The binder covers a β-stranded face of a bacterial DUF2147 domain-containing protein, together with the adjoining loops. This surface combines aromatic and aliphatic patches with several basic side chains and a polar, partly acidic rim. The binder is a nanobody (VHH).

Target sequence: MTINTFKCLLSFALLGAASCFAQMTPVGTWHTIDDNTGEAKAEIQIVDKGGVLSGRVVKSLRNDPNARKTCDDCKDDRKGQDIIGMEIIRGVKPEPLTEHLWAGGGKILDPENGKDYTVKMVPKEGGKKLQVRGYMGPFYRTQTWLRQP

Starting nanobody sequence: QVQLVETGGGLVQPGGSLRLSCTASGFTISKHQMNWVRQAPGKGLEWLSGIDGDEGTGYYADSVKGRFTISRDNAKNTLYLQMNSLQPDDTAVYFCAKHADSDSLGYMDILDFGYWGQGTQVTVSS

Computed backbone of the complex, before any changes:
């Protein structure tokens, strides 16, 4: 796996630029963004567990009193479990021949309807954004998530 | 309100070509994934092609790859499907489609196409 690390310089002598650090990796904390409305919906934390990425819901960013709190339609051991804290991204791995592509047959779960989709992830814009593309057969839908500090 | 209008269908002989157009109003097509789907008589929907929003990268079902080309004209807010080497089994009503807004914390209402045109008939017959 090739990881490009971007560093912003901290200049102590200037009025200036704060150093920032963005990684070309899905690892990190993200706000999910609705592809139609631009609304942030959830905060997701993605971690690397021995070369395999895992993602969990940290919190909901919606103020919907009717939003589901448990995955009632899940088909596995997540059925009926709290959505906050749930692992919804599993099995995502770097593709060895395609730079910046994470896939490997990994899945993303929609905890509100219990459907599990094949997922591909590509960091964009120096790691500040994450293209997240879900598949059901040939059909796909893409969101662009925003990295959080 | 979102509106999509397909045109350009018609009768064509096997091996022929057609270009379909989909004119959008109520949103800017270059900011959203847009799709072409078709429905042959007595069959379910078949996804054919999609084009990403800002980057404009096109994707294709295996059944049409190499024969069909998706494109758009952002100034006219219009999506296109160039169809070459048409065969009788390409006969269908063709639709352009946009995903509905999602209410879900879950990302993936992948099959929820909330906005469709009226469709345009393509008939491939000798």

Residues are numbered sequentially along each chain, not by an antibody scheme. The nanobody's long CDR3 loop supplies most of the starting interface, while CDR1, CDR2 and framework Trp47 gather around target Tyr140. All structures and binding effects are computed, so experiments could give different results. Each mutant is compared with its parent, the best design up to that point.

## Mutant 1: H99E

The CDR3 replacement H99E greatly reduces predicted binding. In the parent, His99 rests against target Arg141 and hydrogen-bonds through its backbone to target Asn36. Glutamate might seem a natural partner for arginine, yet the mutant cannot be placed reliably on the target. The packing of the histidine ring may matter more than an opposite charge.

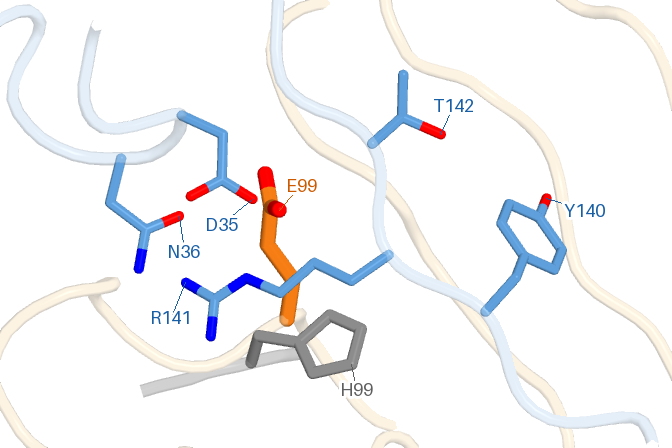
H99E laid onto the parent's pose, with the old side chain gray, the new one orange and target residues, including Asn36 and Arg141, blue. Dashes in these pictures mark polar contacts in a single prediction; a bond that most other predictions lack is treated as absent in the text.

## Mutant 2: S102Q and M108L

With S102Q and M108L in CDR3, the design ranks far worse. The parent's Ser102 backbone bonds to target Asp34 and Lys41, and its Met108 lies against target Tyr117, Val132 and Gly134. The mutant has no dependable binding geometry. Glutamine may crowd the loop, or branched leucine may fit less well than flexible methionine, but the two effects cannot be separated.

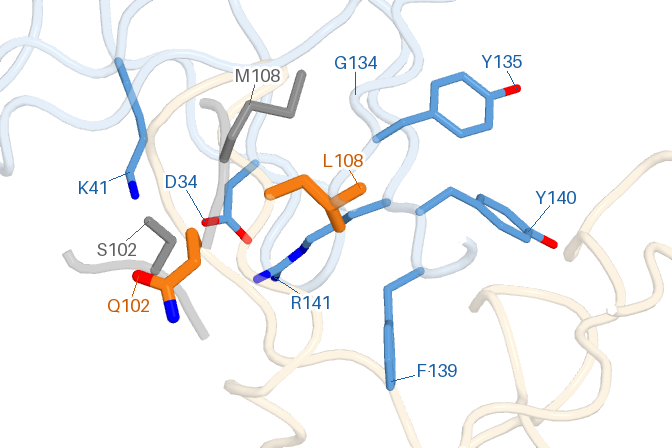
S102Q and M108L laid onto the parent's pose, with target Asp34, Lys41, Gly134 and Arg141.

## Mutant 3: D52W

The predicted effect of D52W, in CDR2, is strongly negative. Binder Asp52 forms a salt bridge with target Arg133 and a hydrogen bond with target Tyr140. Tryptophan removes the charge and adds a bulky ring, and either change could explain why no convincing complex emerges.

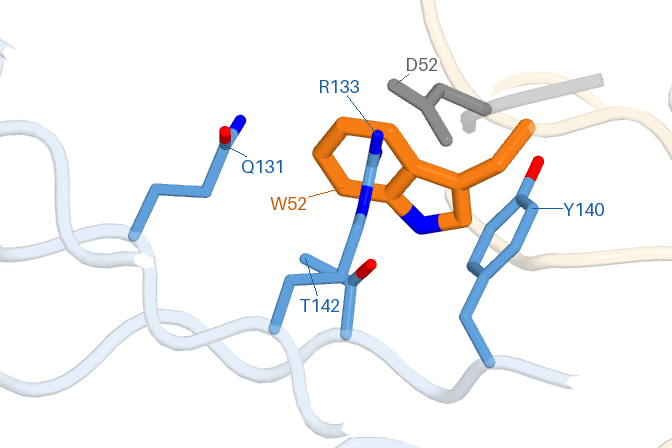
D52W beside target Gln131, Arg133, Tyr140 and Thr142.

## Mutant 4: A100L

Predicted binding is sharply reduced by A100L in CDR3. The backbone of binder Ala100 hydrogen-bonds to target Asn36 and Arg141, whereas the leucine mutant's placement is uncertain. A small side chain probably lets the main chain approach closely enough to make these bonds.

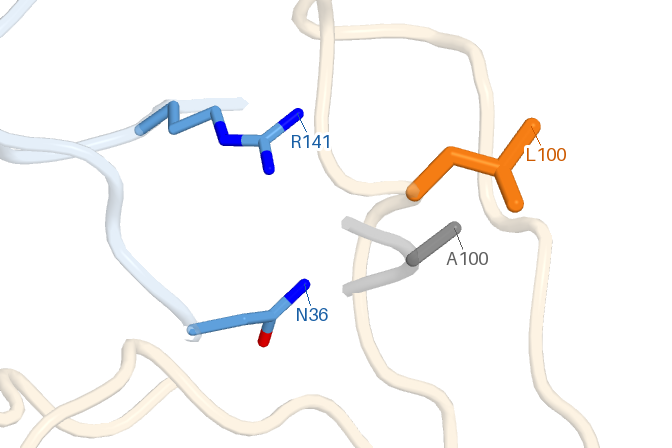
A100L with target Asn36 and Arg141.

## Mutant 5: A100V and S104W

The CDR3 pair A100V and S104W ranks worse, so the starting design remains the parent. Besides the Ala100 backbone bonds, the parent uses Ser104 to bond to target Lys41, Asp110 and Glu112. The mutant's contacts cannot be assigned with confidence. Both replacements enlarge small residues, and tryptophan also removes a hydroxyl suited to acidic neighbours, so either could be responsible.

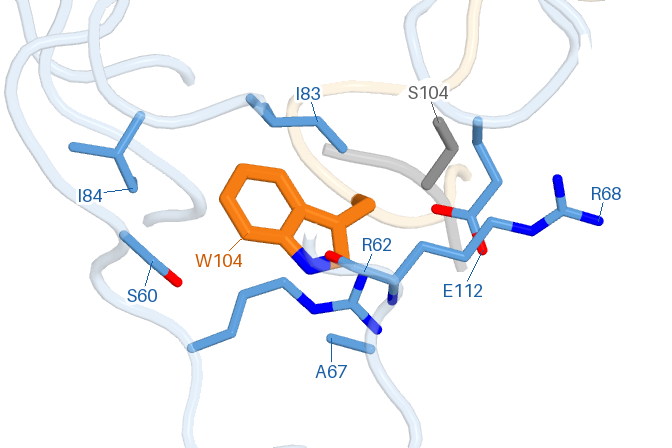
S104W among target Ser60, Arg62, Ile83 and Glu112.

## Mutant 6: Q33E and Y107G

Combining Q33E in CDR1 with Y107G in CDR3 greatly improves predicted binding, and both are carried forward. Binder Gln33 contacts target Tyr140 and bonds to its backbone. Glu33 keeps the packing but bonds instead to the side chain and backbone of target Thr142, a role that suits a carboxylate.

Binder residue 107 keeps its backbone bond to target Gln143 as glycine, suggesting that the tyrosine ring is dispensable. The gain could come from the new bonds, a less crowded loop or both.

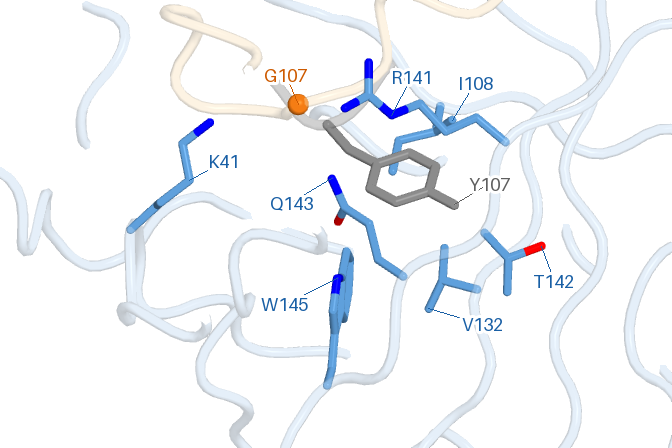
Y107G near target Ile108, Val132, Arg141 and Gln143.

## Mutant 7: E33L and L111M

Together, E33L in CDR1 and L111M in CDR3 have a large negative predicted effect. Leucine cannot reproduce the side-chain hydrogen bonds from binder Glu33 to target Thr142. Methionine may also disturb the fit of binder Leu111 against target Met136 and Phe139. With two replacements and no reliable model of the complex, the loss cannot be assigned to either.

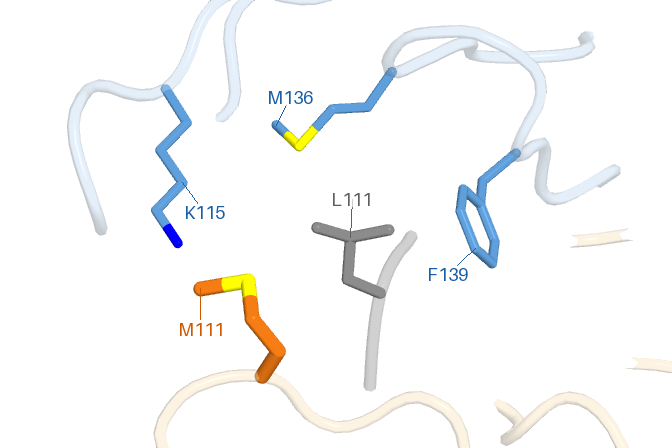
L111M laid onto the parent's pose, with target Lys115, Met136 and Phe139.

## Mutant 8: S104Q

S104Q in CDR3 reduces predicted binding. Glutamine retains the backbone bond to target Lys41 and leans on target Glu112, but loses serine's hydrogen bond to target Asp110. A new contact between binder Met108 and target Ile108 does not make up the difference. A preference for a short hydroxyl side chain would fit both this result and the mutant containing S104W.

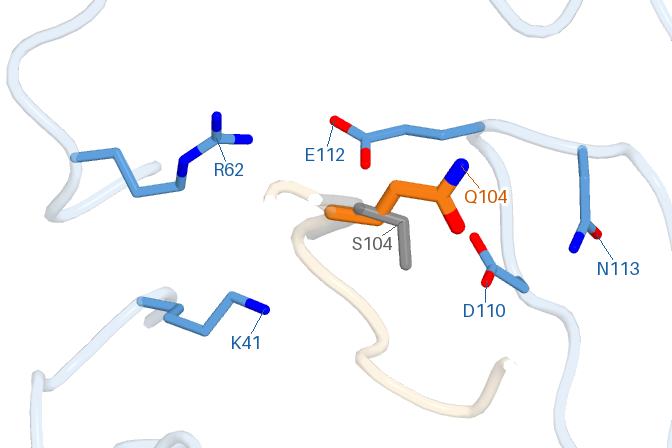
S104Q next to target Lys41, Asp110 and Glu112.

## Mutant 9: H99E

Repeated on the parent carrying Q33E and Y107G, H99E again ranks far worse. Binder His99 still contacts target Asn36 and Arg141 in this parent, and glutamate again leaves the binding mode unresolved. The penalty therefore holds in both backgrounds.

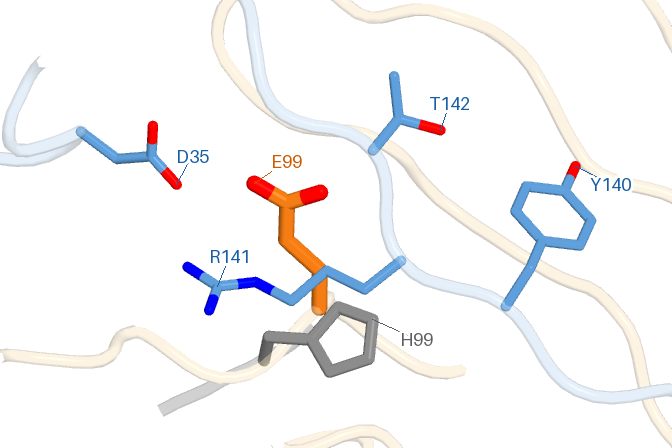
H99E with target Asp35, Tyr140, Arg141 and Thr142.

## Mutant 10: G106I

The predicted effect of G106I in CDR3 is positive, and this mutant becomes the parent. Glycine offers only a backbone bond to target Gln143, whereas isoleucine packs against target Ile108 and Asp110. Nearby, the backbones of binder Leu105 and Gly107 gain bonds to target Thr32 and Arg141, respectively, while binder His99 loses its bond to target Asn36. Covering nonpolar strand surface probably helps, although the loop's adjustment may contribute.

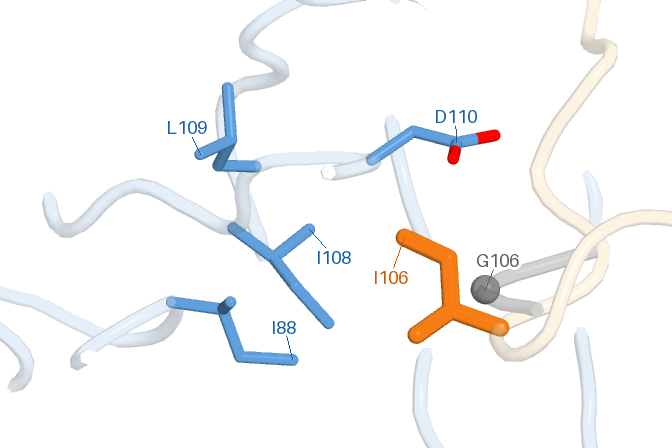
G106I alongside target Ile88, Ile108, Leu109 and Asp110.

## Mutant 11: H99R

The CDR3 mutant H99R ranks worse than its parent. Arginine preserves the packing against target Arg141, restores the backbone bond to target Asn36 and adds a bond to the backbone of target Tyr140. However, it also places a positive charge beside Arg141, which may outweigh those gains. Since glutamate also fares poorly, a compact, largely neutral ring seems to suit this position better than either charge.

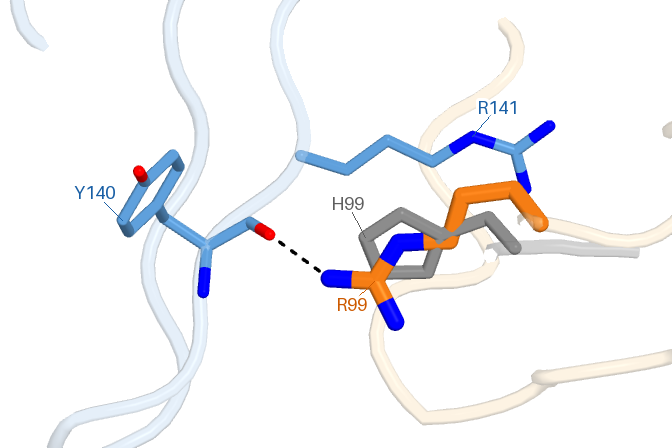
H99R beside target Tyr140 and Arg141.

## Mutant 12: S102A

Predicted binding is essentially unchanged by S102A in CDR3, and the parent is kept. Both residues bond to target Lys41 through the backbone, so the hydroxyl appears unnecessary. Binder Ser104 gains a contact with target Glu112 without evident benefit.

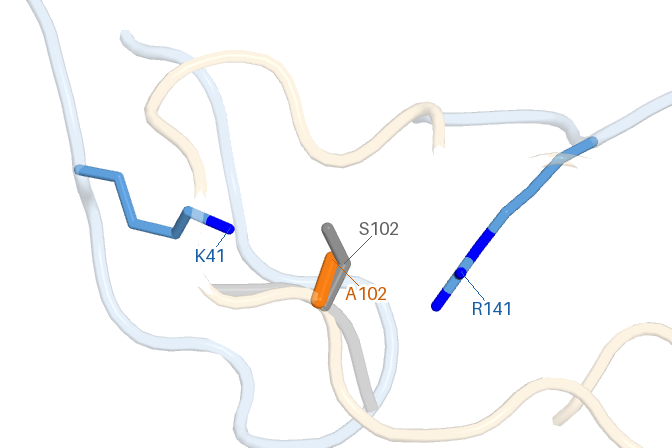
S102A with target Lys41 and Arg141.

## Mutant 13: D101Q and F113H

The CDR3 replacements D101Q and F113H rank about level with the parent and are not retained. Binder residue 101 stays against target Asn36 but moves its hydrogen bond from there to target Asp34. Binder His113 lacks the steady contact that phenylalanine makes with target Phe139.

Elsewhere, binder Val37 reaches Phe139 and binder His99 bonds to the target Tyr140 backbone, while binder Ile110 and Leu111 lose contact with target Gly134 and Met136, respectively. These gains and losses may cancel.

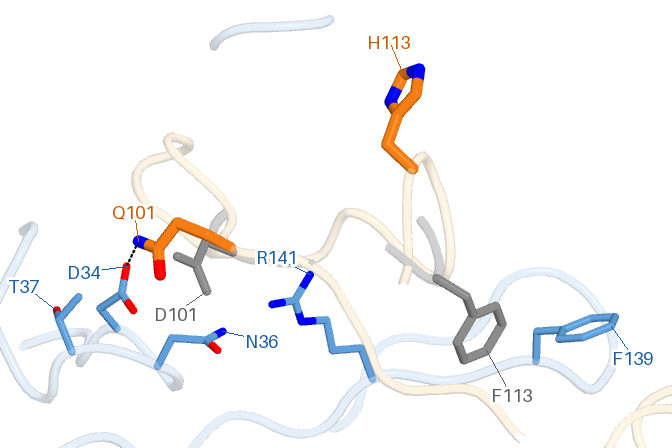
D101Q and F113H with target Asp34, Asn36 and Phe139.

## Mutant 14: D101P

D101P in CDR3 has a neutral predicted effect, leaving the parent in place. Proline gives up aspartate's hydrogen bond to target Asn36 but still rests against it, and binder Leu105 gains contact with target Ser60. As with glutamine, the result suggests that this position needs no negative charge.

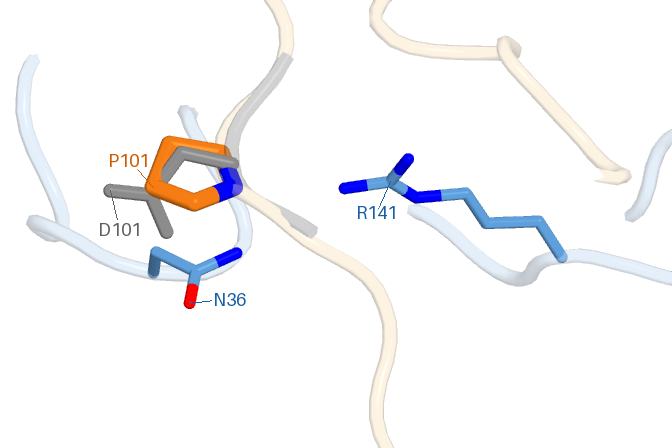
D101P near target Asn36 and Arg141.

## Mutant 15: L105D

L105D in CDR3 leaves predicted binding about the same and is not carried forward. Binder Leu105 lies against target Ala42, Arg62 and Glu112. Aspartate keeps the backbone bonds to target Thr32 and Glu112, and adds a salt bridge to Arg62 and a hydrogen bond to target Ser60. Repulsion from Glu112, along with lost backbone bonds at binder Ser102 and Gly107, may offset these additions.

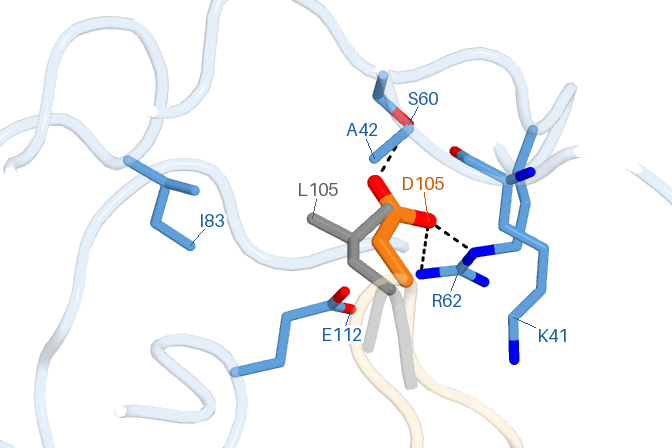
L105D among target Ala42, Ser60, Arg62 and Glu112.

## Mutant 16: D109N

With D109N in CDR3, the ranking is effectively unchanged and the parent stands. Asparagine keeps the backbone bond to target Arg141 and removes a negative charge close to target Asp110. The contacts do not explain why this brings no benefit.

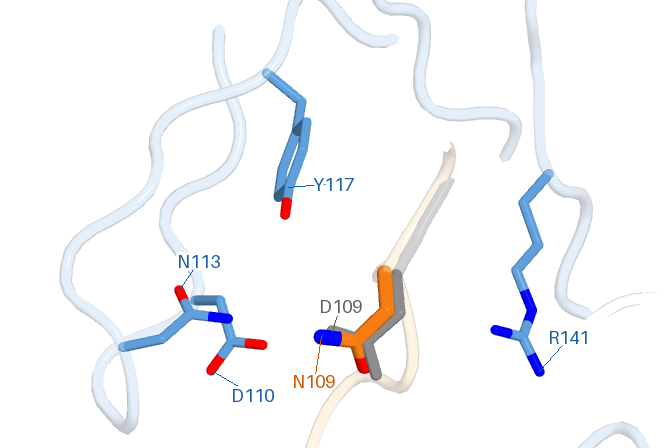
D109N with target Asp110, Asn113, Tyr117 and Arg141.

## Mutant 17: I110P

I110P in CDR3 improves predicted binding and is retained. Like isoleucine, proline sits against target Tyr117, Tyr135, Met136, Phe139, Tyr140 and Arg141, although contact with target Gly134 is lost. Binder His99 regains its backbone bond to target Asn36, and binder Leu105 reaches target Val57 and Pro111, while some contacts at binder positions 101, 105 and 106 disappear. Proline may hold the loop in a favorable shape while still presenting a nonpolar ring to this aromatic patch.

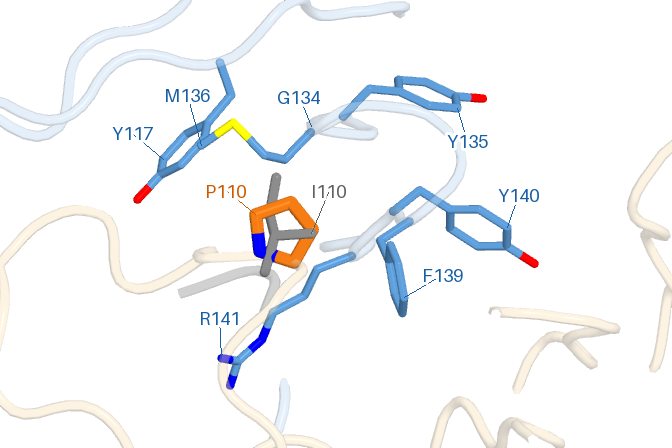
I110P against target Tyr117, Tyr135, Met136, Phe139 and Tyr140.

## The resulting design and its interface

The best design carries Q33E, G106I, Y107G and I110P. It ranks far better than the start, and its interface is predicted with confidence.

Its sequence is: QVQLVETGGGLVQPGGSLRLSCTASGFTISKHEMNWVRQAPGKGLEWLSGIDGDEGTGYYADSVKGRFTISRDNAKNTLYLQMNSLQPDDTAVYFCAKHADSDSLIGMDPLDFGYWGQGTQVTVSS

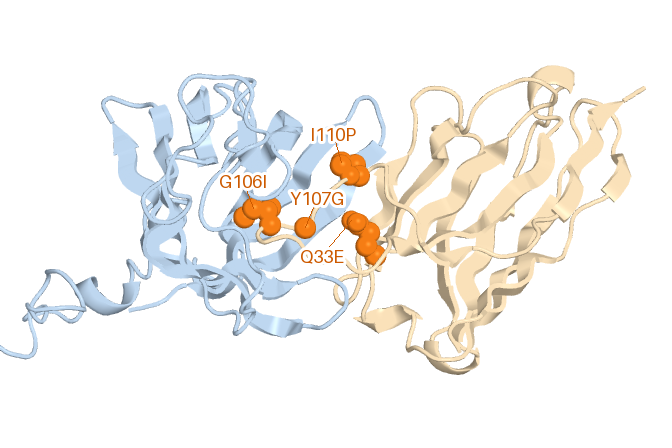
The whole final complex, with the target pale blue, the binder pale orange and side chains that differ from the start shown as orange spheres.

Against this target, the predictions favor nonpolar CDR3 side chains over the strands. Binder Ile106 meets target Ile88, Met108 and Pro110 share target Tyr117, and Leu111 and framework Trp47 adjoin target Phe139. Acidic binder residues suit sites with a defined partner: Glu33 bonds to target Thr142, and Asp52 and Glu55 pair with target Arg133 and Lys124. Glu33 is favored in combination with Gly107, while the roles of Trp47 and Glu55 rest on modelled contacts alone.

Within CDR3, the predictions also favor histidine at 99, a small residue at 100 and serine at 104, whereas positions 101, 102, 105, 109 and 113 tolerate some variation. They argue against either charge at binder position 99, added bulk at 100 or 104, and a large aromatic in place of Asp52. Extra hydrogen bonds appear to offer no advantage when they bring like charges together.